# Designing a minibinder against a Cyprinoidei SH2 domain-containing protein

The target is an SH2 domain-containing protein from Cyprinoidei.

Target sequence: MVLFFYTKDLDPQWYMGQISREEAKVSLRRVNKDGTFLVRDSSTGCTEQPYTLMVLHQQRVYNIQIRFLGNKGGYSLGSGLNGIENFSSVMDMIMHHYKTPLLLIDGIQRGGRPQRQCCLTHPAPSWPT

Starting binder: GDDDDDDDDGNSRYAYIVFYDEDGDEGEAAIVDYSEYRRNPARVLRIARRFIRRIRRERAAAQ

This is the structural model for those sequences.
Amino acid sequence: MVLFFYTKDLDPQWYMGQISREEAKVSLRRVNKDGTFLVRDSSTGCTEQPYTLMVLHQQRVYNIQIRFLGNKGGYSLGSGLNGIENFSSVMDMIMHHYKTPLLLIDGIQRGGRPQRQCCLTHPAPSWPT
Amino acid sequence: GDDDDDDDDGNSRYAYIVFYDEDGDEGEAAIVDYSEYRRNPARVLRIARRFIRRIRRERAAAQ
Repeated sequence: MVLFFYTKDLDPQWYMGQISREEAKVSLRRVNKDGTFLVRDSSTGCTEQPYTLMVLHQQRVYNIQIRFLGNKGGYSLGSGLNGIENFSSVMDMIMHHYKTPLLLIDGIQRGGRPQRQCCLTHPAPSWPT
Repeated sequence: GDDDDDDDDGNSRYAYIVFYDEDGDEGEAAIVDYSEYRRNPARVLRIARRFIRRIRRERAAAQ
């Protein structure tokens, strides 16, 4: 079903649908501001991981899986190791992170505190340039 | 407001462990409970790295 779901849960201002990872990076870098973001369909095609959130911060692109936890479980940002941050919709997830920063830790550096805090700020597909 | 309790906690319960690609300008993030990370960061980082490697393998196989 092609028109599957530009519903109230997926806003065209930030949802790009089925685009490649590389095309998405071009869209982010066109705006090139900290917190520029978009949501695209995941390349895996798995119903349990339907989308990927991509965020640009300090010249680096971060890919975070969006999991679908079933009709009653909603959506989770990332695949938690002992944490699950649940949302009833992707829209709610995006709106939450406008105000609540993503706390980013470099996985190579041992024992670090969060070194970067990144709110979602600029929806890449709709941002005028 | 003082009654809007989400704005002033200052402590996020979650953090995103990022593993960068070889070029260093792109990476994948795994969500972790921040208190668990602080309690045992080496263990959490090891598990997070294994998870990211799985995601990367699945992405490569889908192409």

All structures and binding effects described here come from computational prediction, not from measurement.

## Round 1: S12G/Y16R

After S12G/Y16R, the interface is predicted to be far less stable, so the starting binder remains the reference. On the binder's first strand, Y16 rests against target I64, L77 and L102 and hydrogen-bonds to E85. Arginine forms a salt bridge with E85 but gives up those hydrophobic contacts and a backbone bond to target I105. Binder position 12 has no lasting contact either way, so the likelier cause is a charged side chain replacing a ring at a hydrophobic site.

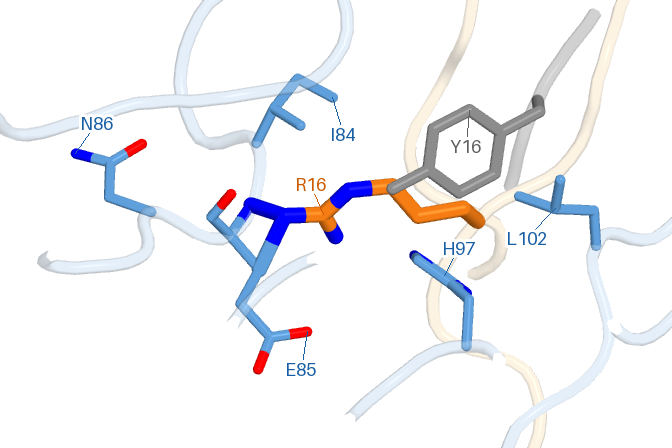
Y16R near target E85, H97 and L102, with the old binder laid onto the new pose, the old side chain gray, the new one orange and target residues blue. Only one of the repeated predictions is pictured each time, with dashes for its possible hydrogen bonds; the discussion ignores those that don't recur across predictions.

## Round 2: Y20P

For Y20P, predicted affinity is about flat, and the reference stays. Binder Y20 hydrogen-bonds to target R60 and Y62 and also lies against D106. Proline trades all of this for contact with target I108, and the backbones of binder G24 and G27 lose bonds to target R60 and N63. The tyrosine looks well connected, but its contacts appear replaceable.

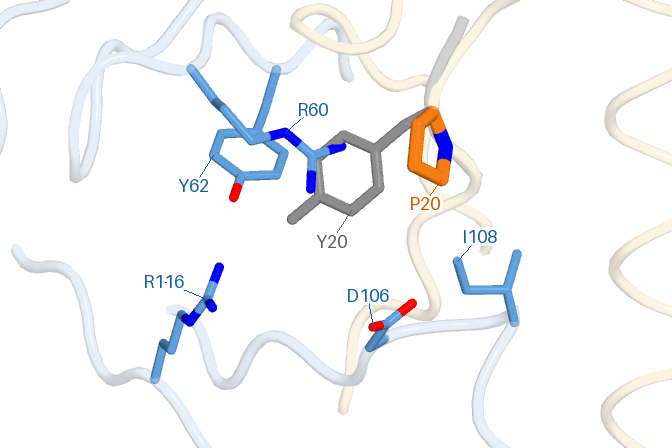
Y20P with target R60, Y62, D106 and I108.

## Round 3: A29I/I55P

A29I/I55P weakens predicted binding and is dropped. On the second strand, binder I29 keeps alanine's contact with target I64 and adds Y62, but its backbone pairs with target S79 instead of N63. Binder Y16 loses I64, possibly through crowding. In the second helix, proline removes a faint contact with target Q65 and may distort the fold, since it lacks the amide hydrogen a helix uses. Either edit could be responsible.

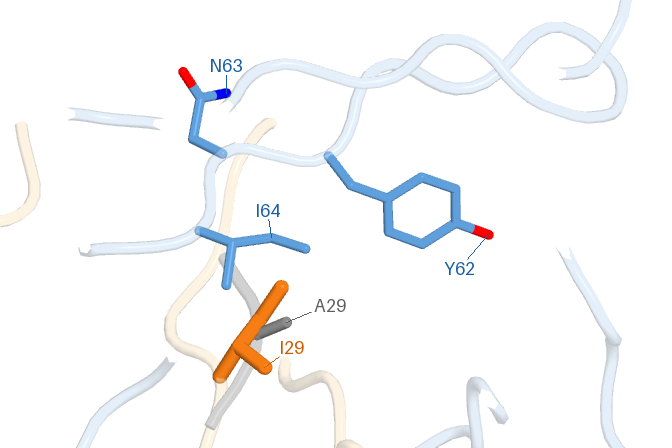
A29I beside target Y62, N63 and I64.

## Round 4: Y14V

With Y14V, the modelled interface is more stable, and this design becomes the reference. On the first strand, binder Y14 lies along the target loop at G83, I84 and E85 and hydrogen-bonds to the I84 backbone. Valine touches only G83 and E85, while binder Y16 exchanges target I64 for packing and a hydrogen bond with H97. A compact, strand-favoring side chain may let this segment settle better.

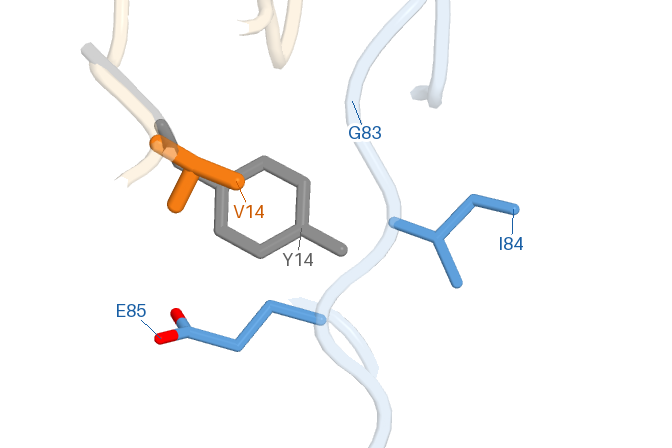
Y14V against target G83, I84 and E85.

## Round 5: D25S/E28N

For D25S/E28N, predicted affinity goes down, and neither edit is kept. In the reference, binder D25 on the second strand touches target R21 and forms a salt bridge with K25, although it also sits near the like charge of E22. Serine holds no stable contact, and neighboring binder E26 loses its salt bridge to R21. Position 28 only grazes target N63 and Q65 either way, so the lost charge pairing is the more plausible explanation.

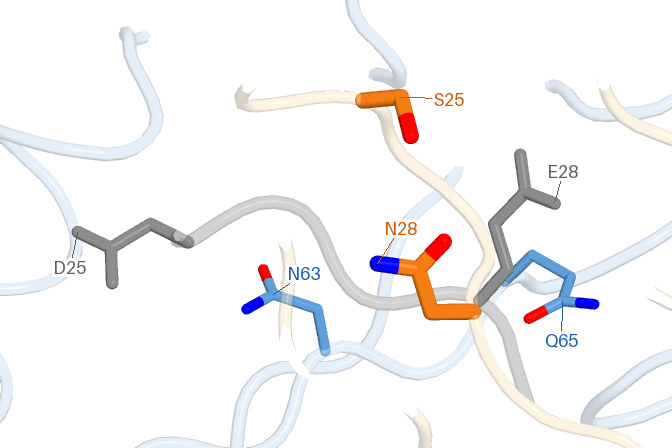
D25S/E28N near target N63 and Q65, with the old binder laid onto the new pose.

## Round 6: V14Y/D25G/G27W

V14Y/D25G/G27W is expected to weaken binding, so the reference is unchanged. Tyrosine regains its contacts with target I84, but it undoes the favorable edit of round 4 and probably accounts for some of the loss. Binder G25 cannot form the salt bridge to target K25, and W27 merely brushes target N63 despite its size. The cost of those two edits cannot be separated here.

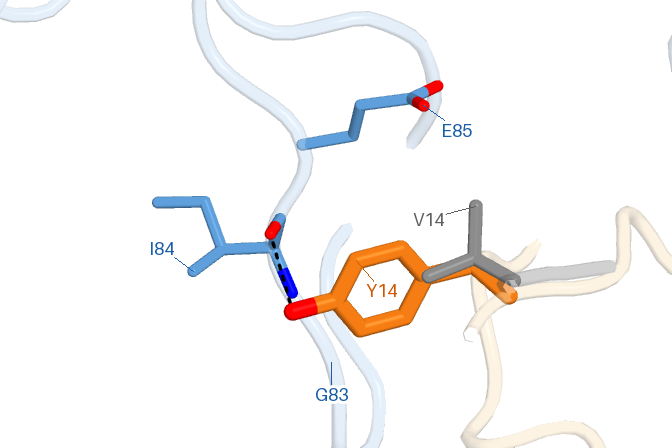
V14Y against target G83, I84 and E85.

## Round 7: E28Y/A29R

After E28Y/A29R, the computed interface is far less stable, and the pair is discarded. In the reference, binder E28 skims target N63 and Q65, and the A29 backbone pairs with target S79. The edited binder cannot be placed on the target with confidence, so its contacts are unknown. A long, charged arginine may fit poorly near target I64, consistent with the loss that accompanies isoleucine in round 3, but neither round isolates position 29.

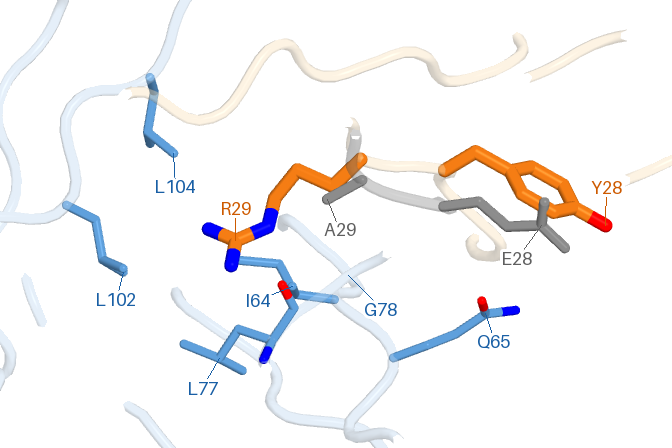
E28Y/A29R with target I64, Q65, L77 and L102.

## Round 8: I17F/E26S

For I17F/E26S, predicted affinity falls sharply, and the reference stands. Binder F17 leans on target I105, as isoleucine does. At binder position 26, serine replaces the salt bridge to target R21 with a hydrogen bond and touches V61. The binder also shifts, and its Y16 loses hydrogen bonds to target E85 and H97. The missing charge, the bulkier ring or both could drive this rearrangement.

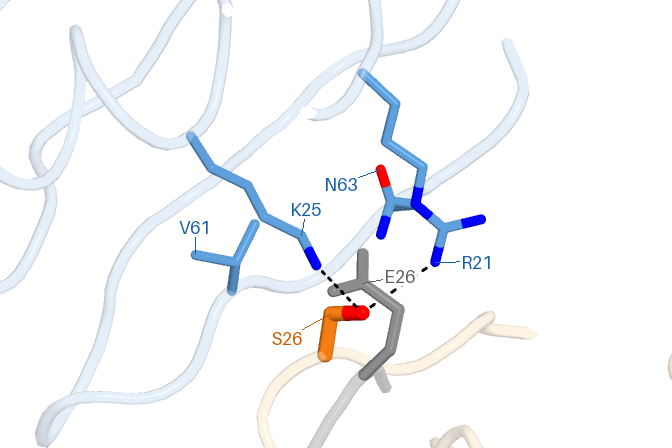
E26S near target R21, K25, V61 and N63, with the old binder laid onto the new pose.

## Round 9: V14F/I31F

V14F/I31F greatly weakens modelled binding and is not carried forward. Binder F14 touches the same target residues as valine, G83 and E85. On the second strand, binder I31 nestles against the target loop, with backbone bonds to S79, L81, N82 and G83. Phenylalanine reaches I84 and E85 but loses the bonds to N82 and G83. Two large rings may be more than this loop can accommodate.

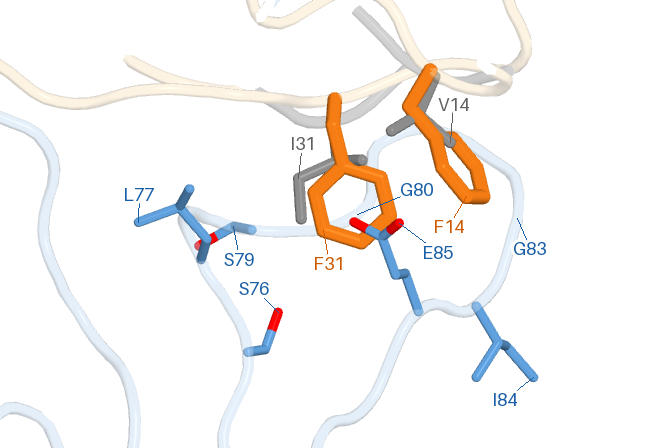
V14F/I31F with target L77, S79, G80, G83, I84 and E85.

## Round 10: V18A

With V18A, the interface is predicted to be far less stable, so valine stays. Both residues touch target Y62 and pair through the backbone with I105 and G107. Elsewhere, binder Y16 trades target H97 for I64, and Y20 regains target R60. These contacts do not explain so large a loss. Alanine probably buries less surface against Y62 and supports the first strand less well than a branched side chain.

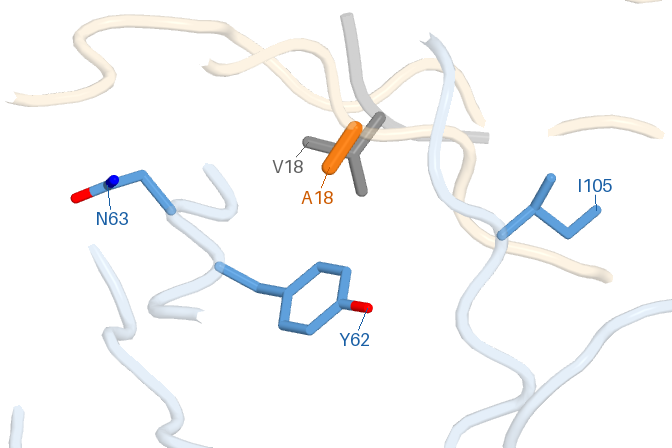
V18A beside target Y62, N63 and I105.

## Round 11: D9F

For D9F, computed affinity is essentially level, and the edit is not adopted. Binder D9 lies in the N-terminal loop with no persistent target contact, and phenylalanine only grazes target Q117. Salt bridges rearrange on the second strand, where binder D25 switches from target K25 to R21. The new ring apparently buries too little to matter in this setting.

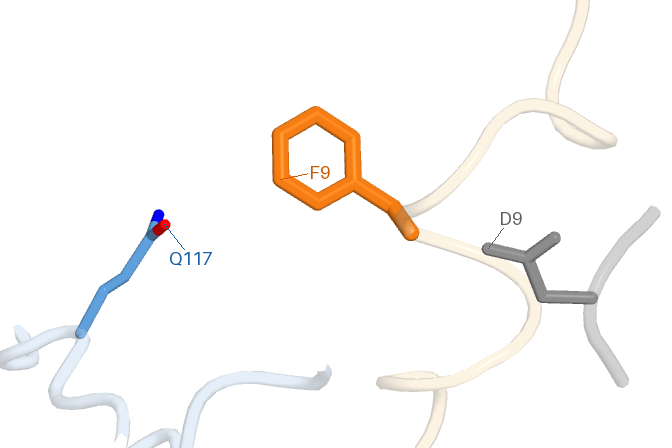
D9F near target Q117, with the old binder laid onto the new pose.

## Round 12: D33Y

D33Y has no clear effect on predicted binding, and the reference is retained. Binder D33, late in the second strand, touches target N82 and bonds to it through the backbone. Tyrosine preserves both interactions and adds contact with target G83. A backbone bond can form with either side chain, which may explain the tolerance.

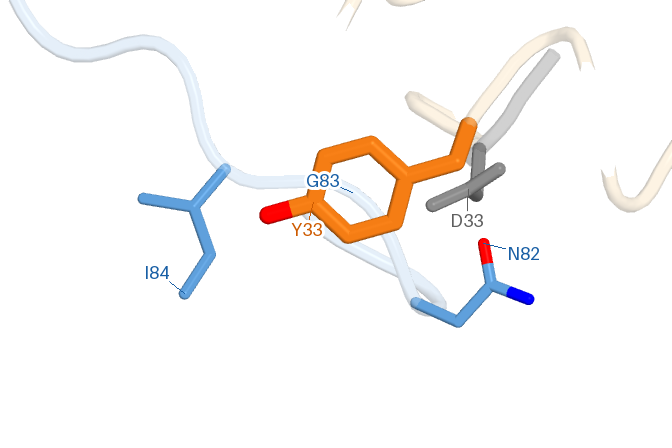
D33Y with target N82, G83 and I84.

## Round 13: V18K/D25E

After V18K/D25E, the modelled interface is less stable, and both edits are dropped. Binder K18 retains target Y62 and the strand pairing, and extends to I105 and D106. Binder E25 loses the salt bridge to target K25, bonding through its backbone to R29 and V61 instead. The binder moves, and its Y16 leaves target H97. Together with round 10, this suggests that position 18 suits a branched hydrophobic residue, although D25E may share the cost.

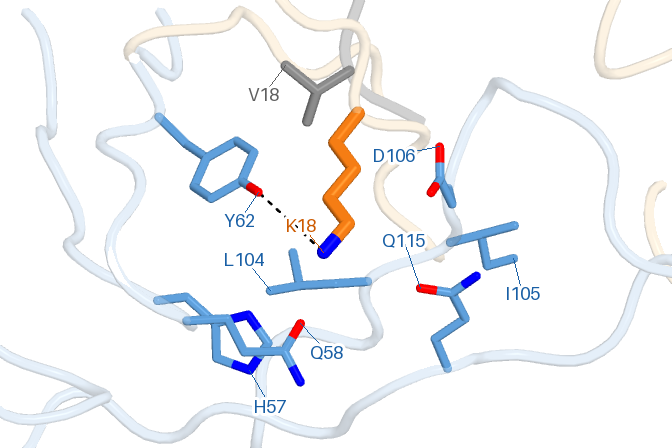
V18K among target Y62, L104, I105 and D106.

## Round 14: I31L

For I31L, expected affinity is about unchanged, so the reference keeps isoleucine. Leucine gives up packing against target L77 through G80 and rests on G83 and I84. The backbone bonds to target S79, L81, N82 and G83 all survive, unlike in round 9. That pairing may matter more than exactly where the side chain lies.

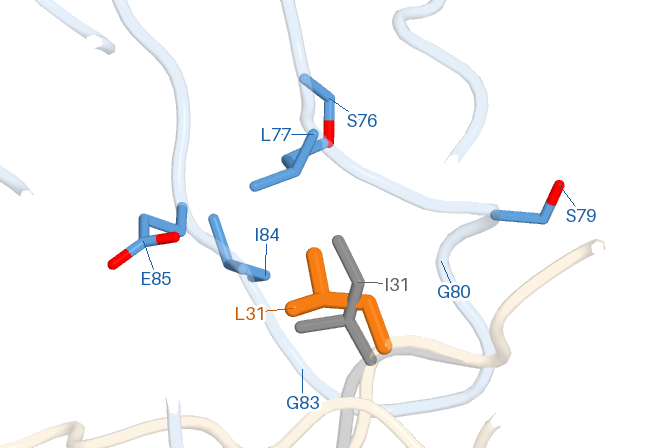
I31L with target L77, S79, G80, G83 and I84.

## Round 15: S12F/E28D

S12F/E28D improves predicted binding and becomes the reference. Binder S12 has no lasting contact, whereas phenylalanine reaches from the loop to target P101, L103 and Q117. Binder D28 stays peripheral, just brushing target N63. Elsewhere, binder V18 gains target L104 and Y20 recovers R60, while Y16 loses H97. Covering the hydrophobic P101 and L103 surface is a plausible source of the gain, but neither edit is tested alone.

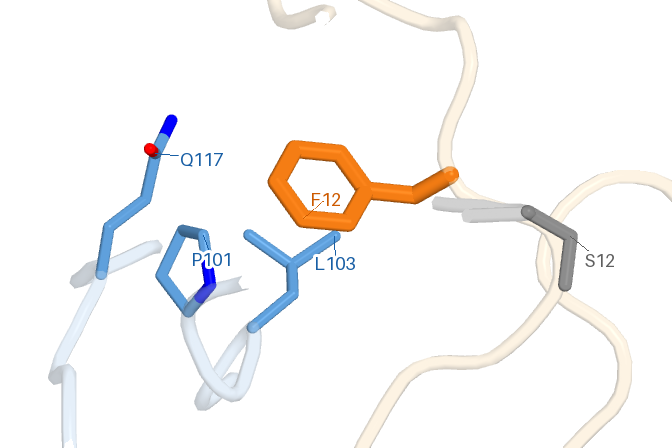
S12F beside target P101, L103 and Q117, with the old binder laid onto the new pose.

## Round 16: D9F/G24T/G27W

With D9F/G24T/G27W, the computed interface is more stable, and all three edits enter the reference. Binder F9 now settles on target Q117, which F12 also touches. In the loop between the strands, binder T24 moves a backbone bond from target R60 to K25. Binder W27 keeps glycine's backbone pairing with target V61 and N63 and lays its ring against R60 and Y62.

No single edit can be credited. D9F is neutral in round 11 and G27W belongs to an unfavorable set in round 6, where each makes only faint contact, so their value may depend on the surrounding sequence.

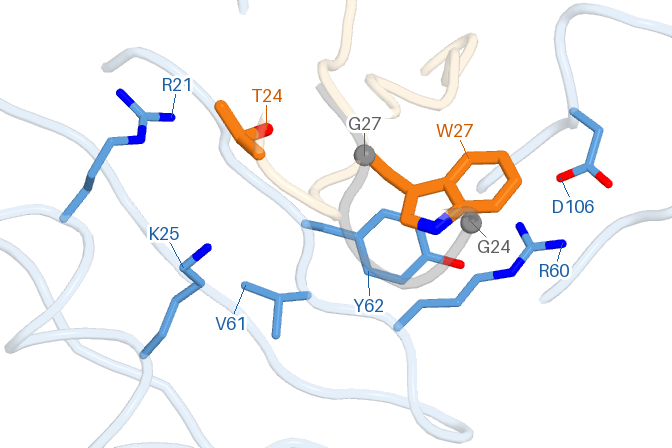
G24T/G27W with target K25, R60, V61 and Y62.

## Final design

The best design carries D9F/S12F/Y14V/G24T/G27W/E28D. It is predicted to bind far better than the starting binder, and its interface is modelled with confidence.

Final sequence: GDDDDDDDFGNFRVAYIVFYDEDTDEWDAAIVDYSEYRRNPARVLRIARRFIRRIRRERAAAQ

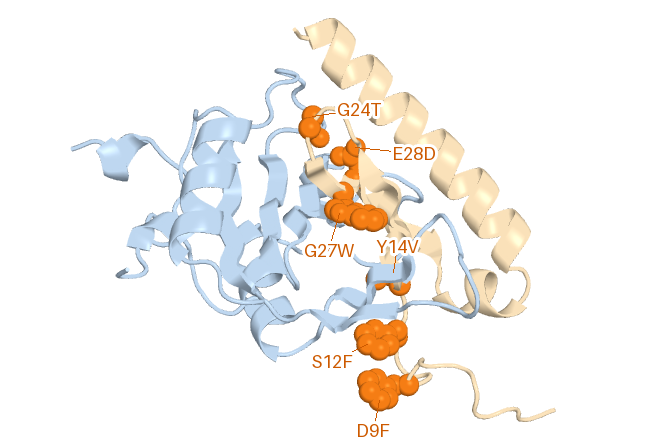
The whole final complex, with the target pale blue, the binder pale orange and side chains that differ from the start as orange spheres.

## What this target wants from a binder

The predictions favor two binder strands that pair with the target backbone, one along L103, I105 and G107, the other along V61, N63 and the S79 loop. On the first, they favor compact valine over tyrosine at position 14, tyrosine at 16 against target I64, L77 and L102, and a branched hydrophobic residue at 18 against Y62. Positions 14 and 18 have the most direct evidence, from single edits.

On the second strand, the favored designs keep acidic residues at 25 and 26 near target R21, K25 and R29, a small residue at 29, and isoleucine or leucine at 31. Aromatic rings at binder positions 9 and 12, by target Q117, P101 and L103, and at 27, by R60 and Y62, accompany predicted gains, though only in combined edits. Binder positions 20 and 33 tolerate the replacements tried.

The predictions argue most clearly against shrinking binder V18 to alanine. With less certainty about the individual edits, they also disfavor positive charge at 16, 18 or 29, removing the acids at 25 and 26, added bulk at 17, 29 or 31, and proline in the second helix.